A minibinder for a bacterial glyoxalase/bleomycin resistance protein/dioxygenase

The binder covers a patch of strands and adjoining loops on this glyoxalase/bleomycin resistance protein/dioxygenase, where aromatic rings lie among acidic side chains. The 89-residue minibinder meets it with its second and third helices. All structures and binding outcomes here are computed predictions, not measurements.

Target: MKHILALVLSLFIASTSANNLGEIKDETTEMTQHNKINYIEIPAKNIEATKAFFSEVFDWSFVDYGPDYCSFGGQGVDGGFFKSELVVSTQNGSPLIVLYSNSLEETQAKIEKSGGKTIKPIFSFPGGRRFHFSDPSGNEFAVWSE

Starting binder: NPISKATVFRRIAALQALLEKMLREVRDPTRRKRIKVGLHVAARLEMELEATDDPAEIQRIADQVRGVVDYLAKDNPEYKDELYAVLNQ

Structure prediction before any mutation:
């Protein structure tokens, strides 16, 4: 009885200590929080072209779930691209995903070079600057900076 | 013989049930996250299947179910036989 209880306590303490010293993830905090945005899904006409674009411009990493779906993580929210002819835009009322960049001009140039297209040039607003682009599928995104 | 819509629905249901079982057993947070993504993909495939009667689209969805199985079997080799059994529904 005593040795079983001590072992259980040791495991809890070690887990807590590792959490303070490293990359230990608490299973109950796996980015799942009640009533928070947890996952987003975005259409893509060509999954491989989409992966190449977001990898090249923004350093995103992907996991393939067959040829018609890839997932991404660690980009503020987890999500996936699914094969579809649908396109998201502010014109059709879709949510706008706004990325941050330290240098809008540099990011804009990478987008243009990598198969994206500027659809609203850089403009100023109180608090920063922003532009809108389309990805290779025509999906609208924005990038902002201070 | 083109794969039937009913067969693909049964495979998606079997996949969902297996992935729920895997979430009860797998403890590794990274593997659990990838299994949960598999459930998001399965839910989308179910919606897409419900919305179509096109045999080519039904076949594409069936191929995508196989793609999910292929990845999860690689990431969870102890479940490989159960995962591939989904494709026999």
């Amino acid at each position: 009885m005593k040795h079983i209880l001590a072992l259980v306590l040791s495991l809890f303490i070690a887990s807590t200590s590792a959490n303070n010293l490293g990359e230990i993830k608490d299973e109950t905090t796996e980015m799942t929080q009640h009533n928070k945005i947890n996952y987003i899904e975005i259409p893509a006409k060509n999954i491989e072209a989409t992966k190449a674009f977001f990898s090249e411009v923004f350093d995103w990493s992907f996991v393939d779930y067959g040829p018609d779906y890839c997932s991404f993580g660690g980009q503020g929210v987890d999500g996936g691209f699914f094969k579809s002819e649908l396109v998201v835009s502010t014109q059709n009322g879709s949510p706008l995903i706004v990325l941050y960049s330290n240098s809008l001009e540099e990011t804009q140039a990478k987008i243009e070079k990598s198969g994206g297209k500027t659809i609203k040039p850089i403009f100023s607003f109180p608090g920063g600057r922003r532009f809108h682009f389309s990805d290779p599928s025509g999906n609208e995104f924005a990038v902002w900076s201070e | 013989n083109p794969i039937s819509k009913a067969t693909v629905f049964r495979r998606i249901a079997a996949l969902q049930a297996l992935l729920e079982k895997m979430l009860r057993e797998v403890r590794d947070p990274t593997r659990r996250k990838r299994i949960k993504v598999g459930l998001h993909v399965a839910a989308r495939l179910e919606m897409e299947l419900e919305a179509t009667d096109d045999p080519a689209e039904i076949q594409r969805i069936a191929d995508q179910v196989r793609g999910v199985v292929d990845y999860l079997a690689k990431d969870n080799p102890e479940y490989k036989d159960e995962l591939y059994a989904v494709l026999n529904q």

Mutations are always in the binder. Each mutant is built on and compared with the reference, the best design so far, which is initially the starting binder.

Problem. What do K33R in helix 2 and R60Y in helix 3 do together?

Solution. The modelled interface deteriorates sharply, and no reliable pose emerges. In the reference, K33 forms a salt bridge with target D78, and R60 with target D68. Arginine keeps a positive charge and tyrosine does not, but this mutant cannot separate their effects.

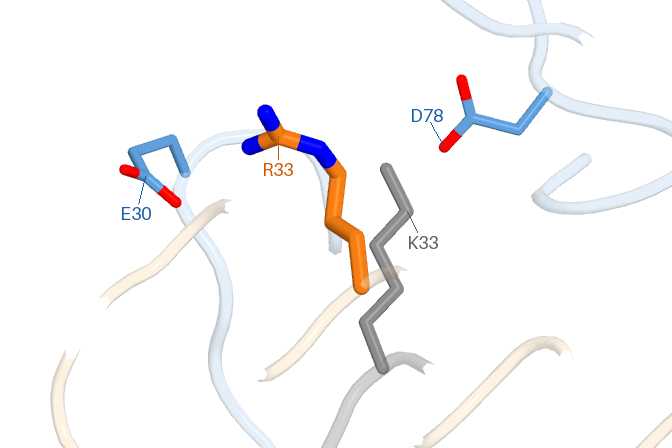
K33R near target E30 and D78, with the old side chain gray, the new one orange and target residues blue. In every panel, a dashed line is a polar contact in that particular model; the discussion ignores those that don't recur across predictions.

Problem. How does R34H, in helix 2, fare?

Solution. The modelled interface is essentially unchanged, so the reference stays. Both residues make a backbone hydrogen bond with target Y65, which apparently does not require arginine's side chain.

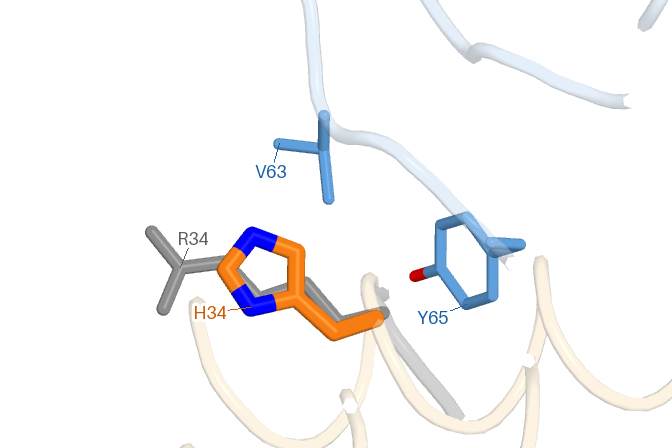
R34H with target V63 and Y65.

Problem. What follows from Y71K in helix 3?

Solution. The modelled interface improves, and this mutant becomes the reference. Lysine lies against target V63 and Y65, as tyrosine did, so the contacts do not explain the gain. Its flexible chain may fit better while bringing positive charge to an acidic surface.

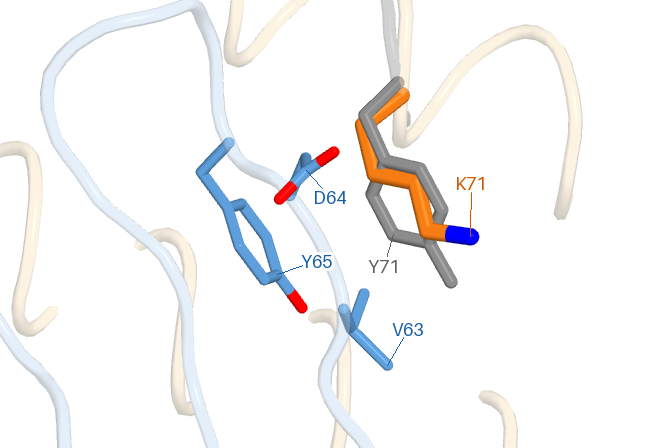
Y71K with target V63, D64 and Y65.

Problem. What is the effect of R44I in helix 2?

Solution. The modelled interface deteriorates. Arginine forms a salt bridge with target E41 and rests against target F82. Isoleucine touches both, and target Y69 too, but cannot pair with the acid. The extra packing seems not to repay the lost charge.

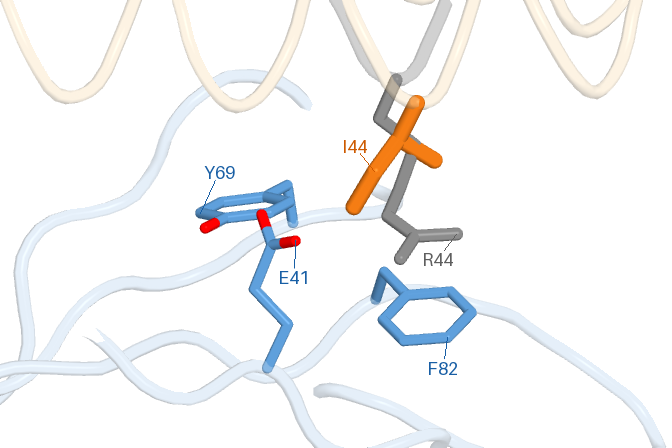
R44I with target E41, Y69 and F82.

Problem. How does K71H compare with the reference?

Solution. It makes the modelled interface deteriorate greatly. Histidine still touches target V63 and Y65, leaving no obvious structural cause. A stiff, mostly uncharged ring may suit this site less than lysine does.

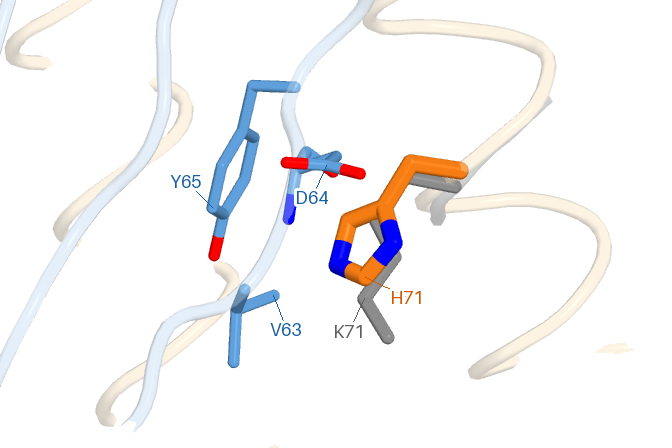
K71H with target V63, D64 and Y65.

Problem. What happens with R34N and G38Y, both in helix 2?

Solution. The modelled interface deteriorates severely, and the binder cannot be placed with confidence. In the reference, R34 has its backbone hydrogen bond with target Y65, which G38 only grazes. A tyrosine may crowd the space glycine leaves, though asparagine could also be responsible.

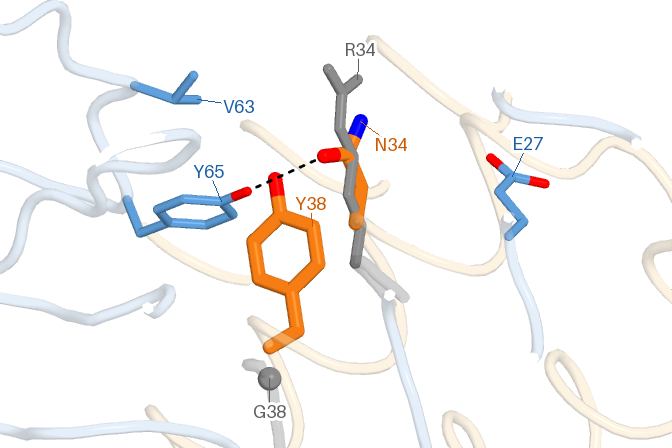
R34N and G38Y with target E27, V63 and Y65.

Problem. What does R60Y do alone?

Solution. The modelled interface deteriorates. Tyrosine touches and hydrogen-bonds to target D68, replacing the salt bridge. Binder Q64 also loses its hydrogen bonds to the backbone of target Y65 and D68, and its contact with target G66. New contacts, from binder R34 to target V63 and binder R44 to target E41, do not compensate. Arginine may help seat this part of helix 3.

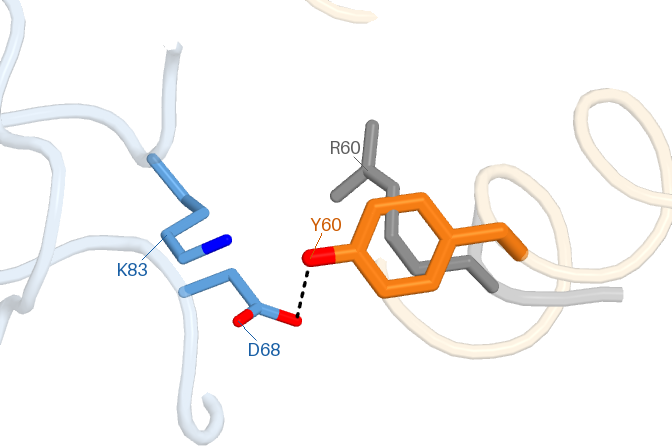
R60Y with target D68 and K83.

Problem. What comes of pairing R34L in helix 2 with K74E in helix 3?

Solution. The modelled interface improves, and both mutations enter the reference. Leucine keeps the backbone hydrogen bond with target Y65 and adds a nonpolar contact with target V63. Binder position 74 has no lasting target contact before or after. Leucine's packing is a plausible cause, but neither mutation is tested alone.

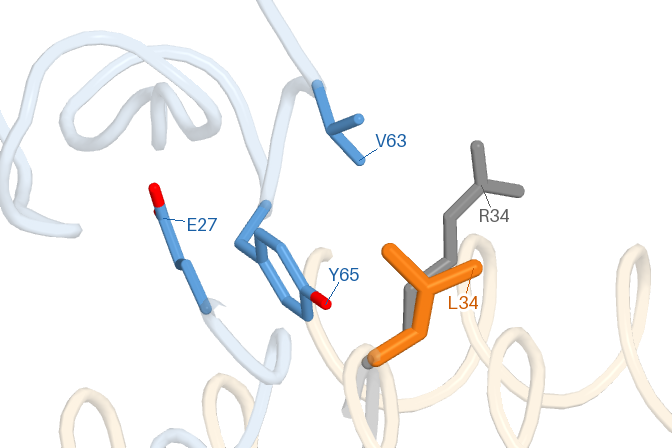
R34L with target E27, V63 and Y65.

Problem. How do V41E and R44K, in helix 2, fare together?

Solution. A large deterioration of the modelled interface follows, with no dependable pose. Binder V41 had nestled against target Y65 and Y69, where a carboxylate would probably be poorly solvated. Lysine keeps the charge of R44 but may not reproduce its contacts with target E41 and F82. Either mutation could contribute.

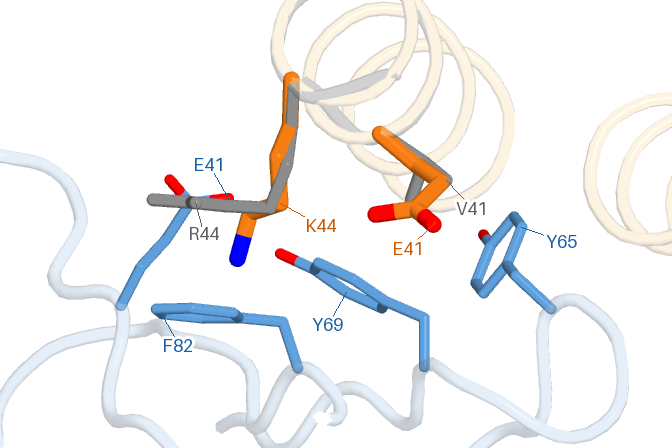
R44K and V41E with target E41, Y65, Y69 and F82, the mutant overlaid on the earlier design's pose.

Problem. What does V69I, in helix 3, change?

Solution. The modelled interface holds about level, and the reference stays. Neither side chain keeps contact with the target, consistent with a small nonpolar addition mattering little.

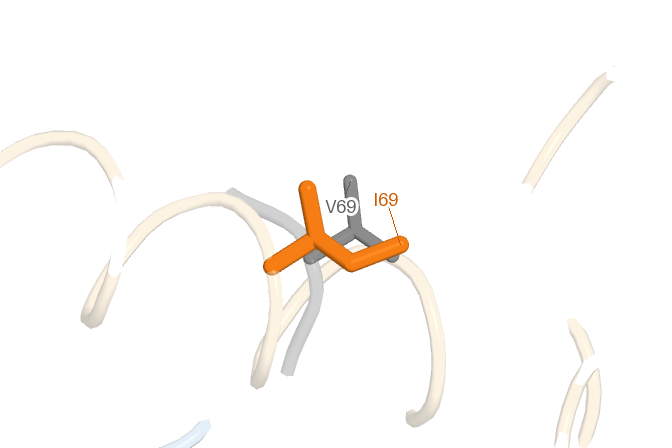
V69I, with no target residue close enough to draw.

Problem. What is the result of E20Q in helix 1?

Solution. The modelled interface deteriorates. Neither residue persistently touches the target, so interface contacts give no explanation. The glutamate's charge might matter within the binder.

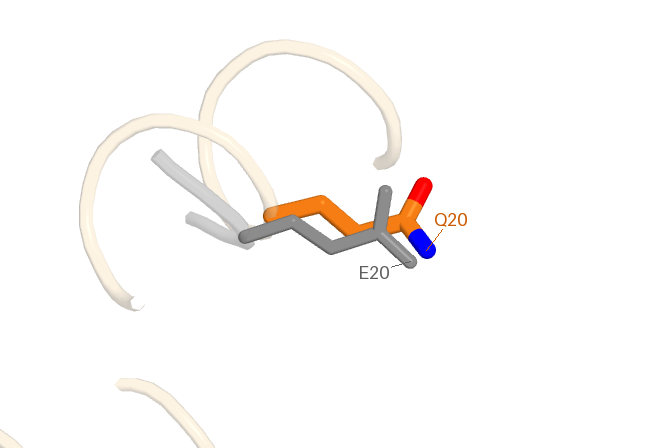
E20Q, with no target residue within drawing range.

Problem. How does R44M perform?

Solution. Here the modelled interface deteriorates steeply. Methionine touches target Y69 and F82 but gives up the salt bridge to target E41. As with isoleucine, nonpolar contact appears a poor substitute for the charge pair.

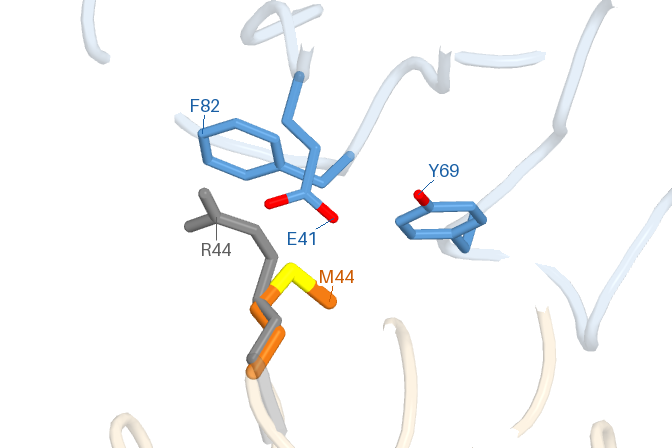
R44M with target E41, Y69 and F82.

Problem. What about K71I?

Solution. The modelled interface deteriorates, although isoleucine also meets target V63 and Y65. Tyrosine, histidine and isoleucine all share these partners with lysine and all fare worse, suggesting that its charge or flexibility matters.

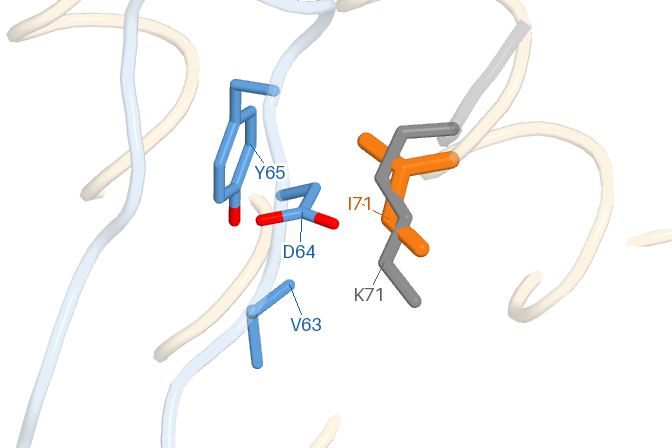
K71I with target V63, D64 and Y65.

Problem. What does H40G do in helix 2?

Solution. With this mutation the modelled interface deteriorates. Histidine rested against target Y39, and glycine has no side chain to take its place. The pose shifts, and binder V37 leaves target S71. The ring probably helps position the helix, which glycine may also loosen.

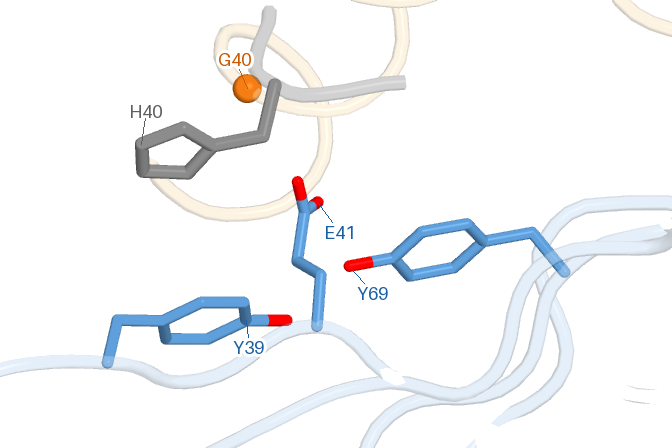
H40G with target Y39, E41 and Y69.

Problem. How does V41P, in the same helix, turn out?

Solution. The modelled interface shows little change, and valine is retained. Proline still touches target Y65 and Y69, though the pose moves and binder V37 again loses target S71. Proline usually strains a helix, but its compact nonpolar ring seems to fill valine's role.

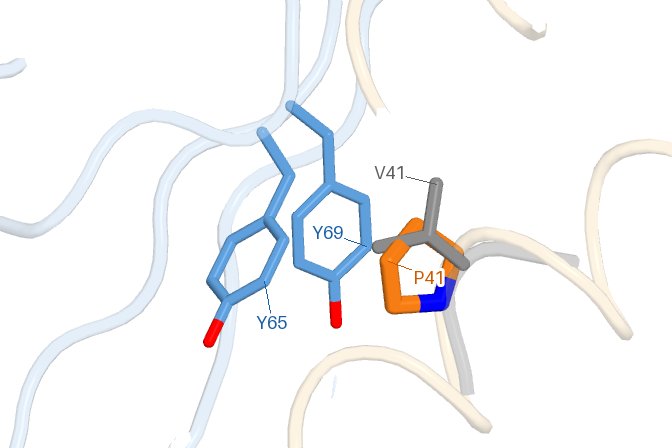
V41P with target Y65 and Y69, the old binder overlaid on the new pose.

Problem. What is the effect of Q16R in helix 1?

Solution. The modelled interface improves, making this mutant the reference. Neither residue has a stable target contact, so the cause is unclear. Long-range attraction to the acidic target or an effect within the binder is possible.

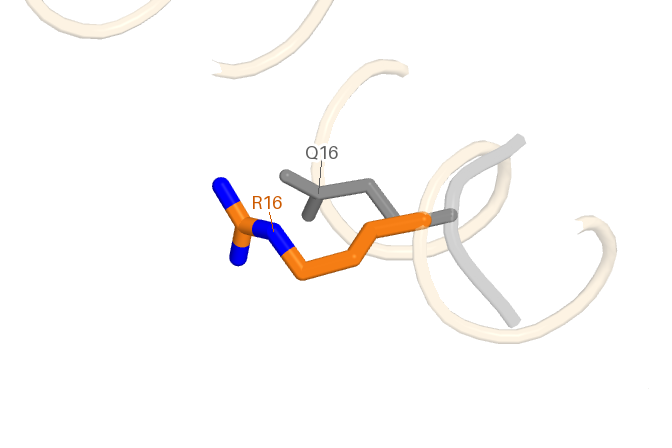
Q16R, with no target residue near enough to show.

Problem. What results from R44Y in helix 2 with Q64G in helix 3?

Solution. The modelled interface deteriorates heavily. Tyrosine touches target Y69 and F82 and hydrogen-bonds to the backbone of target K83, but the salt bridge to target E41 is gone. Glycine gives up Q64's hydrogen bonds to the backbone of target Y65 and D68, and its packing against target G66 and D68. Binder L72 also loses target Y65. Both mutations remove polar anchors, and their shares cannot be separated.

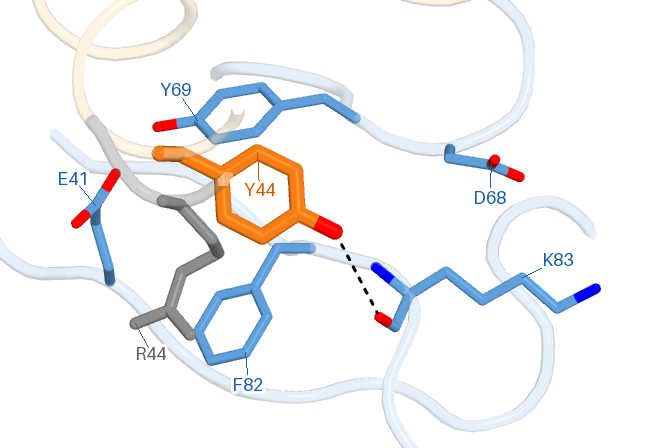
R44Y with target E41, D68, Y69, F82 and K83.

The best design carries Q16R, R34L, Y71K and K74E. Its modelled interface is confidently predicted and greatly improved over the start.

Final binder: NPISKATVFRRIAALRALLEKMLREVRDPTRRKLIKVGLHVAARLEMELEATDDPAEIQRIADQVRGVVDKLAEDNPEYKDELYAVLNQ

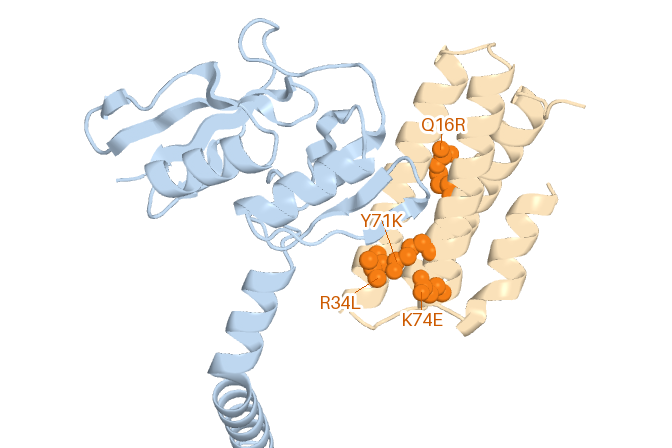
The final complex, with the target pale blue, the binder pale orange and side chains that differ from the start as orange spheres.

The predictions favor nonpolar packing around target Y65, supplied by binder V37, V41, V68 and L72, with H40 against target Y39. Binder position 41 suits a compact nonpolar residue. Beside target V63, lysine is the best residue tried at binder position 71. Leucine fits position 34, although its gain comes together with K74E.

Around this center, the predictions favor positive side chains facing acids: binder R44 with target E41, R60 with target D68, and K33 with target D78. Binder Q64 adds hydrogen bonds to the target backbone. K33 and Q64 are changed only in double mutants, so their individual importance is less certain. Away from the interface, binder R16 and E20 are preferred to glutamine.

The predictions argue against trading the arginines at binder positions 44 and 60 for uncharged residues, removing the ring at 40, or putting rings or branched chains at 71. More tentatively, they disfavor bulk at 38 and an acid at 41.